The target is the minor tail protein.

Target sequence: MTESDFGMTPDTADDNPVNTFPPNVFPLGAAVTVAYGSNERPFCTLGNLYRILGYLTGEVPGADDINSVIAECRHHVTHQLPTDMRTENPPPPPGDDVADIAWLGTVIGKYGPRITLTAMPGSPNNPTASDTTEGSTDA

Starting binder, an 89-residue minibinder: MSKKKLEYYFYDDDFYHFFYKDEDKGLDLNFIKFKGKFYVVLEYDDDGETIVKVRELDEERYEEFKEIANNEEELLKFVEELIEELKNE

Predicted structure:
């Protein structure tokens, strides 16, 4: 049954492409919410905002903590965005949902709808957790 | 590049994305679920000027899109009709 094993698992079937995300893959809108947005200016659903912040830090934030956690993660996520996005496609001024939606459509079209992210240094989701050194000092 | 490239993504129950691109016309159409509502964003070139149209899809059009999203022929027809509507706004 080797033919059915070659990229043909039920989780990868074309008829259901959005039912599963790998745990380190997010809508581009979730990433740009962390990089440029806030709880009051999301570019993704609230569910995806909780999911990306929970992944980045290892703990899903409470509602009152969302913006502080976004600020904590912002630099780390921004450096994982396509390098020319910030200079060539900056987000519009805040306050206009229509402009935000148009901008989101533009960047998704240019850079793709998905982004793979590494978690924050020191997070349980980061495979190189030794880099941040807290209570466990290495040489 | 030909007149069409259909690519669609459904990330989870709360976020959907699909796009259609026609390089010959300098045209992009994106479907985005945003803040619990479903939107279409049309971007195209008209006489050297980039035009952007944004419209919220009503429930009937959203359900139609969901039913045909995996059928390229029906989706292309739906997209072409929607593009004509948006251009004529």
């Amino acid at each position: 049954m080797t033919e059915s094993d070659f990229g043909m698992t039920p989780d990868t079937a074309d008829d259901n492409p959005v039912n599963t995300f790998p745990p380190n893959v997010f809508p581009l809108g979730a990433a740009v919410t962390v990089a440029y947005g806030s709880n009051e200016r999301p570019f993704c659903t609230l569910g995806n905002l909780y999911r990306i912040l929970g992944y980045l830090t290892g703990e899903v934030p409470g509602a009152d903590d969302i913006n502080s956690v976004i600020a904590e993660c912002r630099h780390h996520v921004t450096h994982q965005l396509p390098t020319d996005m910030r200079t060539e496609n900056p987000p519009p001024p805040p306050g206009d949902d229509v402009a935000d939606i148009a901008w989101l459509g533009t960047v998704i079209g240019k850079y793709g709808p998905r982004i793979t992210l590494t978690a924050m240094p020191g997070s349980p989701n980061n495979p190189t957790a030794s880099d941040t050194t807290e209570g466990s000092t290495d040489a | 590049m030909s007149k069409k490239k259909l690519e669609y993504y459904f990330y989870d129950d709360d976020f959907y994305h699909f796009f259609y691109k026609d390089e010959d016309k300098g045209l992009d159409l994106n479907f985005i679920k945003f803040k619990g509502k479903f939107y279409v964003v049309l971007e195209y070139d008209d006489d050297g000027e980039t035009i952007v149209k944004v419209r919220e899809l009503d429930e009937e059009r959203y359900e139609e899109f969901k039913e045909i999203a995996n059928n390229e022929e029906e989706l292309l027809k739906f997209v072409e009709e929607l593009i004509e509507e948006l251009k004529n706004e």

All structures and binding effects described here come from computation, with nothing measured in the lab.

## Mutant 1: Asp14Ser

Binder Asp14 sits in a loop and rests against target Thr45. In the Asp14Ser mutant, the predicted interaction is strengthened, so it replaces the starting design as the incumbent.

Serine keeps the contact and adds a backbone hydrogen bond to Thr45, perhaps because a small, uncharged residue lets the loop settle closer. Elsewhere, binder Ile32 gains target Ile108, while binder Tyr11 loses target Pro27.

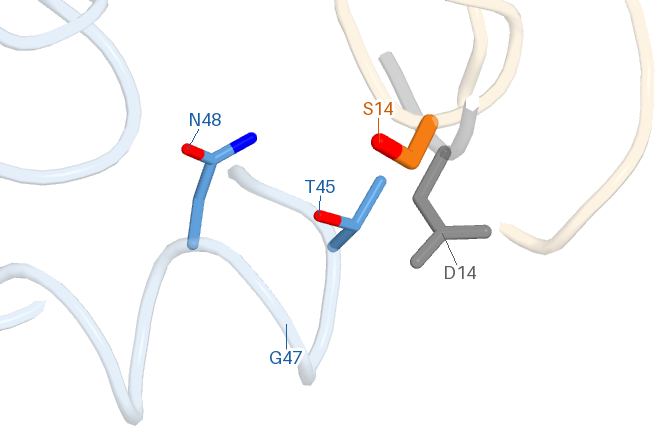
Asp14Ser near target Thr45, Gly47 and Asn48, with the old side chain in gray, the new one in orange and target residues in blue. The close-ups each come from a single predicted structure, whose polar contacts are dashed; the discussion ignores those that don't recur across predictions.

## Mutant 2: Tyr9Asp

Tyr9, on the binder's first strand, lies against target Pro113 and Arg114. Modelled binding for Tyr9Asp is weaker than the incumbent's, and the mutation is dropped.

The binder repositions, leaving Asp9 only grazing target Phe21 and Pro27, and binder Ile32 loses target Ile108. A short carboxylate probably cannot replace the broad surface of an aromatic ring.

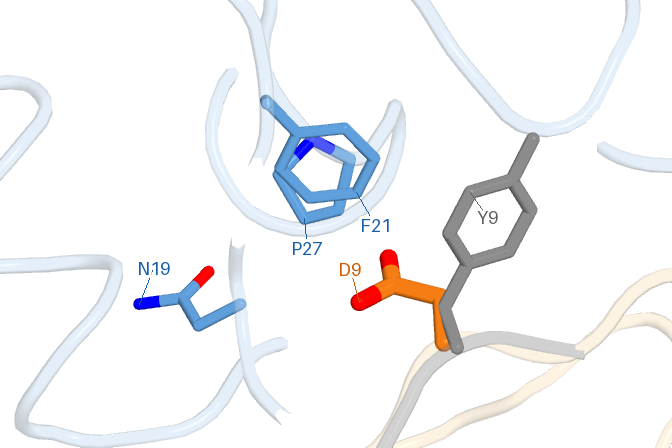
Tyr9Asp with target Asn19, Phe21 and Pro27, the old binder laid onto the new pose.

## Mutant 3: Phe10Tyr + Lys21Leu + Asp28Pro

Binder Phe10, in a loop, brushes target Val18, while Lys21 and Asp28, on the second and third strands, brush target Gly109. With all three mutations applied, predicted binding goes down, and the incumbent stays.

The mutant cannot be placed on the target with confidence, so there are no new contacts to read. Proline lacks a backbone NH and may disrupt its strand, but its effect cannot be separated from the other two.

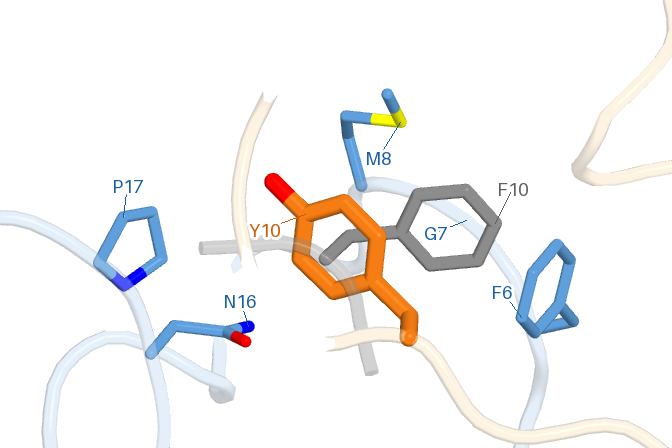
Phe10Tyr with target Phe6, Gly7, Met8, Asn16 and Pro17.

## Mutant 4: Ile32Lys

Ile32, on the binder's third strand, nestles against Leu104 and Ile108 of a target helix. Ile32Lys versus the incumbent gives a large predicted advantage to the incumbent.

Again, no reliable bound arrangement emerges. The likely problem is that lysine brings a charge to a hydrophobic patch, where shedding its water is costly.

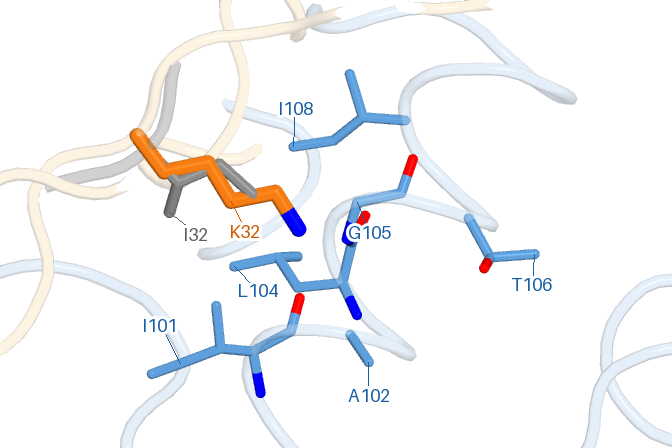
Ile32Lys with target Ile101, Leu104, Gly105 and Ile108, the mutant laid onto the earlier design's pose.

## Mutant 5: Asp28Phe + Asn30Val

On that same binder strand, Asp28 skims target Gly109 and Asn30 hydrogen-bonds to the backbone of target Gly105. The computed verdict on Asp28Phe + Asn30Val is strongly favorable, and the pair enters the incumbent.

Phe28 covers target Thr106 and Gly109, and Val30 meets Gly105 and Ile108. Glycines leave exposed patches on a helix, which these nonpolar side chains plausibly fill, though neither mutation can be credited alone. As the binder moves, its Glu7 gains a salt bridge with target Arg114, and its Phe15 and Phe19 reach target Thr45 and Ile108, respectively.

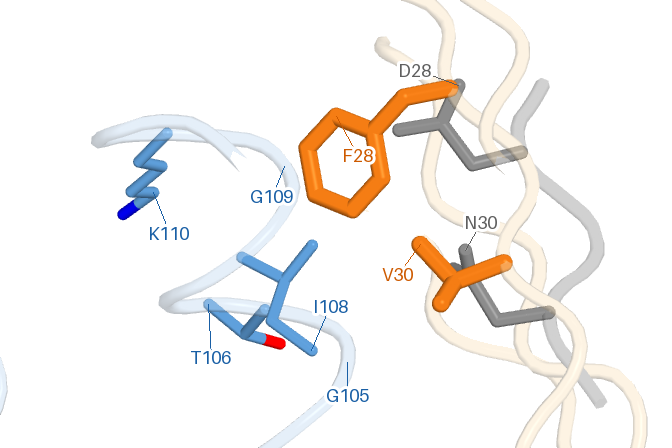
Asp28Phe + Asn30Val with target Gly105, Thr106, Ile108, Gly109 and Lys110.

## Mutant 6: Tyr9Trp + Phe10Trp

In the new incumbent, binder Tyr9 contacts target Phe21 and binder Phe10 contacts target Gly7. Predicted binding by Tyr9Trp + Phe10Trp resembles that of the incumbent, which is retained.

The binder resettles, with Trp9 against target Thr9 and Pro10, and Trp10 taking over Phe21. The larger rings seem to exchange one set of contacts for another of similar value.

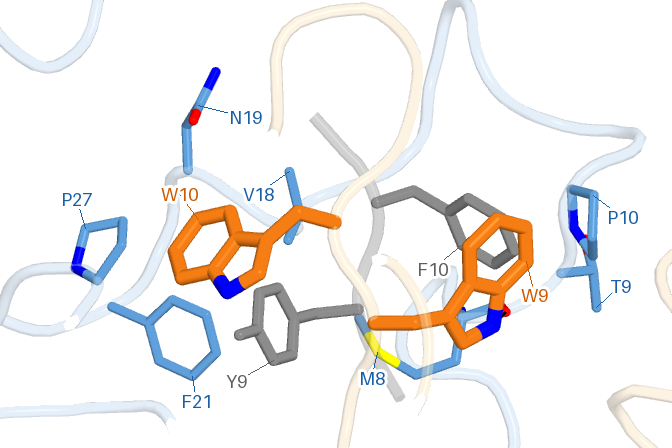
Tyr9Trp + Phe10Trp with target Thr9, Pro10, Val18, Phe21 and Pro27.

## Mutant 7: Glu7Asp + Phe19Leu + Glu43Asn

Binder Glu7 pairs with target Arg114. On the binder's second strand, Phe19 lies across target Ile108, Gly109 and Pro113, and on its fourth, Glu43 hydrogen-bonds to target Thr106. In the triple mutant, the modelled interaction is strengthened, and all three mutations are carried forward.

Asp7 keeps the salt bridge, but Leu19 and Asn43 make only glancing contact with the old partners. These lighter contacts do not explain the gain. The binder does shift, bringing its Phe28 against target Lys110, so the smaller side chains may let it seat better.

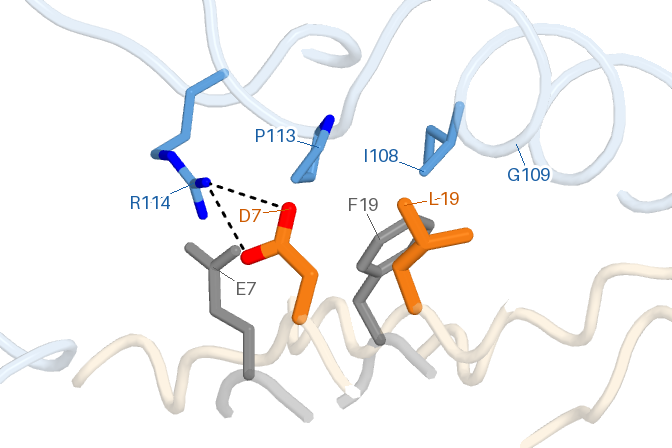
Glu7Asp and Phe19Leu with target Ile108, Gly109, Pro113 and Arg114.

## Mutant 8: Tyr9Ile + Tyr11Arg + Val54Glu

Binder Tyr9 now leans on target Pro113, and Tyr11, in the following loop, on target Phe21. Val54, on the binder's fifth strand, meets target Val98, Ile101 and Ala102. This mutant's predicted binding is weaker than the incumbent's, so it is set aside.

Neither Ile9 nor Arg11 holds a lasting contact, and Glu54 keeps only Val98. The binder moves and its Phe10 picks up target Phe21 and Pro27, apparently too little to offset removing two rings and putting a charge beside nonpolar residues.

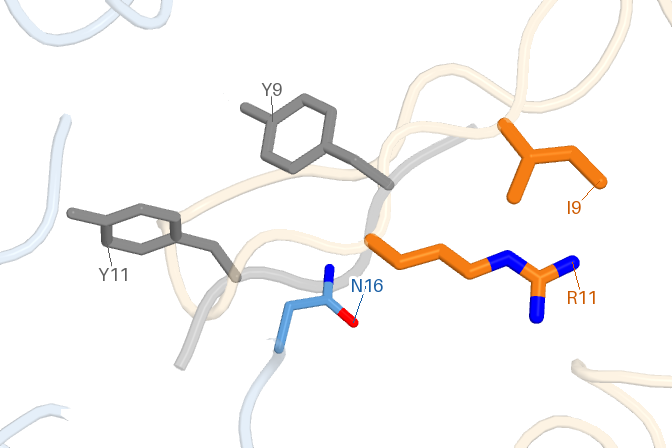
Tyr9Ile and Tyr11Arg with target Asn16, the old binder laid onto the new pose.

## Mutant 9: Asp7Lys + Asp12Asn + Val30Ile

Binder Asp7 forms the salt bridge with target Arg114, loop residue Asp12 has no persistent partner, and Val30 sits against target Gly105 and Ile108. If these three mutations are applied, binding is expected to fall, and the incumbent stands.

The binder shifts, with Ile30 keeping the same partners and Asn12 still having none. Lys7 loses the salt bridge, making charge reversal near an arginine a plausible cause, although the extra bulk at position 30 could also contribute.

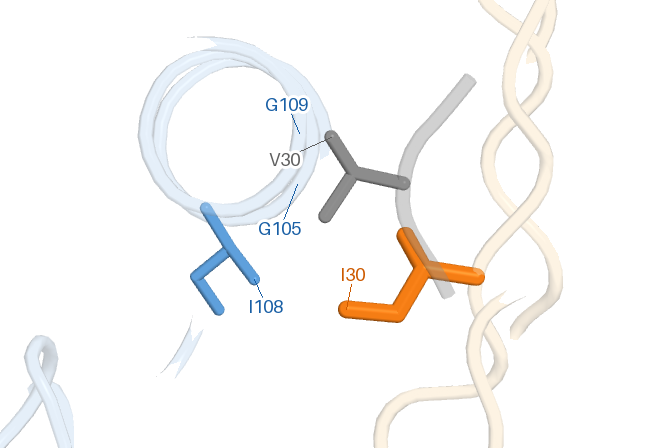
Val30Ile with target Gly105, Ile108 and Gly109.

## Mutant 10: Leu19Gly + Phe28Leu

Binder Leu19 lightly touches target Ile108, Gly109 and Pro113, while binder Phe28 spans target Thr106, Gly109 and Lys110. Set against Leu19Gly + Phe28Leu, the incumbent has a large computed advantage and remains in place.

Gly19 loses hold of the target, Leu28 retains only Gly109, and the displaced binder gives up its salt bridge from Asp7 to target Arg114. Both mutations remove nonpolar surface, and glycine may also loosen its strand.

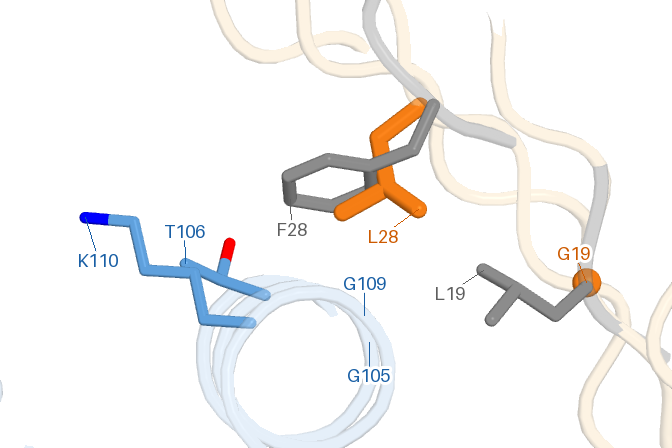
Leu19Gly + Phe28Leu with target Gly105, Thr106, Gly109 and Lys110, the old binder laid onto the new pose.

## Mutant 11: Ile32Leu

In the incumbent, binder Ile32 rests on target Leu104. The predicted effect of Ile32Leu is neutral, and isoleucine is kept.

Leu32 holds the same contact, although the binder adjusts and its Val54 loses target Val98. Alongside the lysine result, this suggests that nonpolar character matters more here than exact branching.

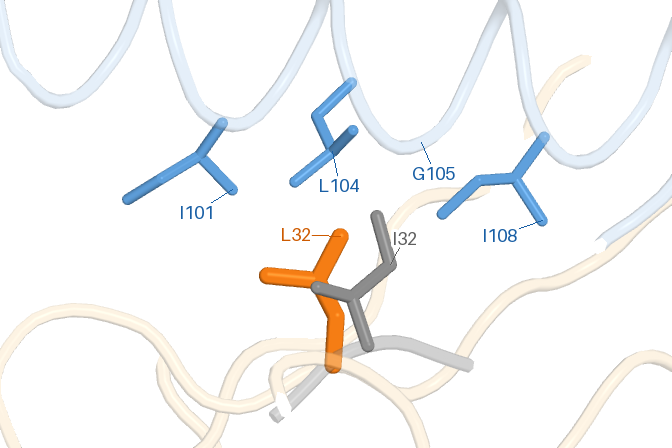
Ile32Leu with target Ile101, Leu104, Gly105 and Ile108.

## Mutant 12: Phe15Tyr

Phe15, in a binder loop, lies along a target loop formed by Phe43, Cys44 and Thr45. Modelled binding by Phe15Tyr is much like the incumbent's, so the mutation is not adopted.

Tyr15 keeps those partners and adds target Leu104, but the binder shifts and its Asp7 parts from target Arg114. The gain and loss may cancel, or neither may count for much.

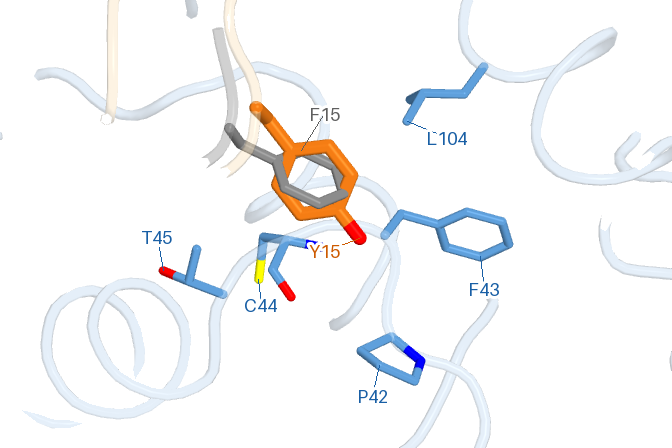
Phe15Tyr with target Pro42, Phe43, Cys44, Thr45 and Leu104.

## Mutant 13: Phe15Met

The same binder ring, with its contacts to target Phe43, Cys44 and Thr45, is now replaced by a flexible chain. In the Phe15Met mutant, the predicted interaction is preserved, and the incumbent is unchanged.

The binder moves, and Met15 touches only Cys44. Since the reduced contact carries no clear cost, an aromatic ring appears to be optional here.

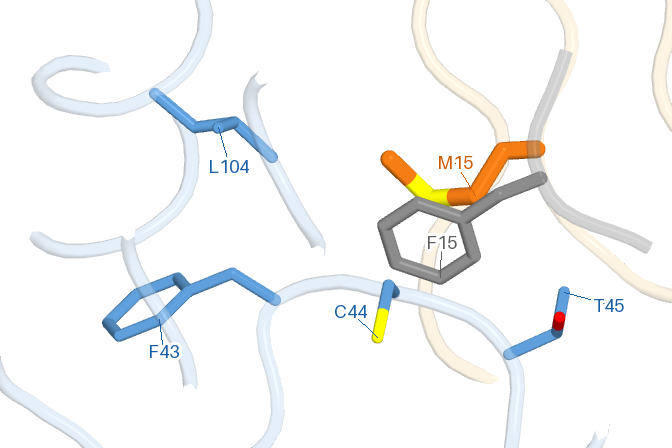
Phe15Met with target Phe43, Cys44, Thr45 and Leu104.

## Mutant 14: Phe15Asp + Phe28Leu

Binder Phe15 lines the target's Phe43–Thr45 loop, and binder Phe28 covers target Thr106, Gly109 and Lys110. Computed binding for Phe15Asp + Phe28Leu is weaker than the incumbent's, and neither mutation is kept.

In the altered arrangement, Asp15 contacts target Pro27 and Cys44 and hydrogen-bonds to Thr45, including its backbone. Leu28 again reaches only Gly109. Both mutants carrying Leu28 fare worse, which points toward the lost ring, though aspartate may pay its own price for leaving water.

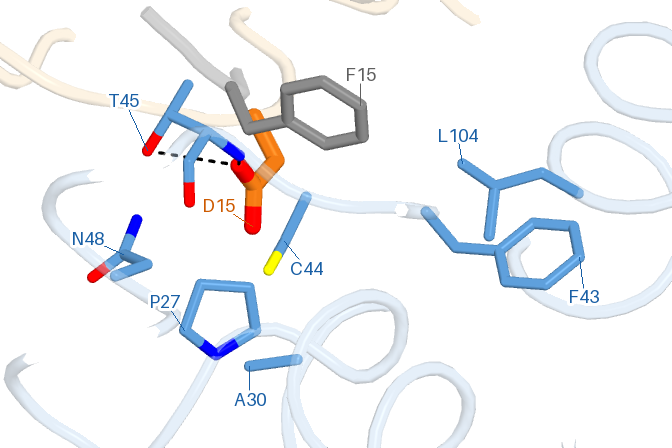
Phe15Asp with target Pro27, Phe43, Cys44, Thr45 and Asn48.

## Mutant 15: Phe10Tyr + Phe28Tyr + Val41His

Binder Phe10 touches target Asn16, and binder Phe28 covers target Thr106, Gly109 and Lys110. Val41, on the binder's fourth strand, fits against target Ile101, Ala102 and Gly105. With these three mutations, predicted binding drops steeply, and the incumbent holds.

Tyr10 grazes target Asn19 and Phe21, and Tyr28 keeps only Gly109. His41 contacts target Ala102, Gly105 and Thr106, hydrogen-bonding to Ala102 and Thr106. However, the binder is displaced, so its Val30 loses target Gly105 and its Val54 loses target Val98. The new polar bonds probably fail to repay the disturbed packing, though no single mutation is isolated.

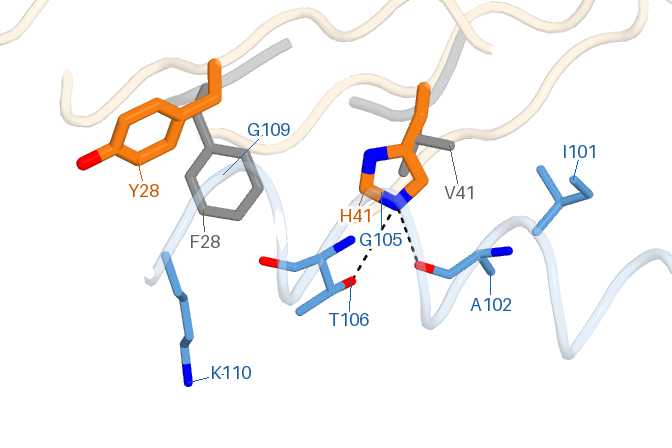
Phe28Tyr and Val41His with target Ile101, Ala102, Gly105, Thr106, Gly109 and Lys110.

## Mutant 16: Asp7Glu + Val30Ala

Binder Asp7 pairs with target Arg114, and binder Val30 sits against target Gly105 and Ile108. Asp7Glu + Val30Ala versus the incumbent comes out heavily in the incumbent's favor in the prediction.

Ala30 only brushes Gly105, Glu7 has no stable partner, and as the binder moves, its Phe28 loses target Lys110. Glutamate did form the salt bridge in an earlier incumbent, so the gap left by alanine is the likelier cause, although the two changes are not separated.

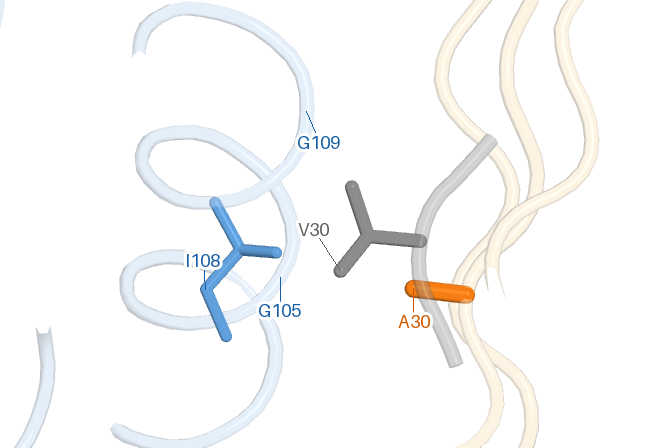
Val30Ala with target Gly105, Ile108 and Gly109.

## The best design

Mutant 7 is the best overall, carrying Glu7Asp + Asp14Ser + Phe19Leu + Asp28Phe + Asn30Val + Glu43Asn. Its predicted binding is far better than the starting design's, and its interface is modelled with confidence.

Final sequence: MSKKKLDYYFYDDSFYHFLYKDEDKGLFLVFIKFKGKFYVVLNYDDDGETIVKVRELDEERYEEFKEIANNEEELLKFVEELIEELKNE

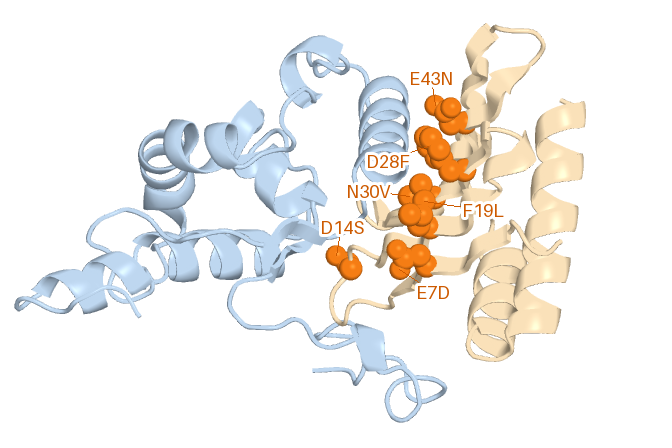
The final complex, with the target in pale blue, the binder in pale orange and side chains that differ from the start as orange spheres.

## What this target wants

The predictions favor a largely nonpolar binder sheet laid along the target's helical stretch from Asp97 to Lys110. At its heart are binder Phe28 and Val30, over target Gly109 and Gly105, and isoleucine or leucine at binder position 32, against target Leu104. Binder Val41 and Val54 extend this surface around target Ile101 and Ala102. Binder Phe34 and Tyr39 also cover target Ile101, and binder His17 meets target Ile108, though these three are never varied.

Toward the edges, the models favor an aromatic ring at binder position 9, retain Tyr11 against target Phe21, and prefer serine to aspartate at binder position 14. Binder position 15 accepts phenylalanine, tyrosine or methionine. Salt bridges join binder Asp7 to target Arg114 and binder Lys35 to target Asp97, though the first can be lost without a clear penalty and the second is untested.

The clearest things to avoid, according to the predictions, are lysine at binder position 32 and aspartate at position 9. Combined mutants also caution against replacing Phe28 or Val30, putting glycine at 19, reversing the charge at 7, or making 41 and 54 polar. Extra hydrogen bonds appear to be a poor trade when they cost close packing against the helix.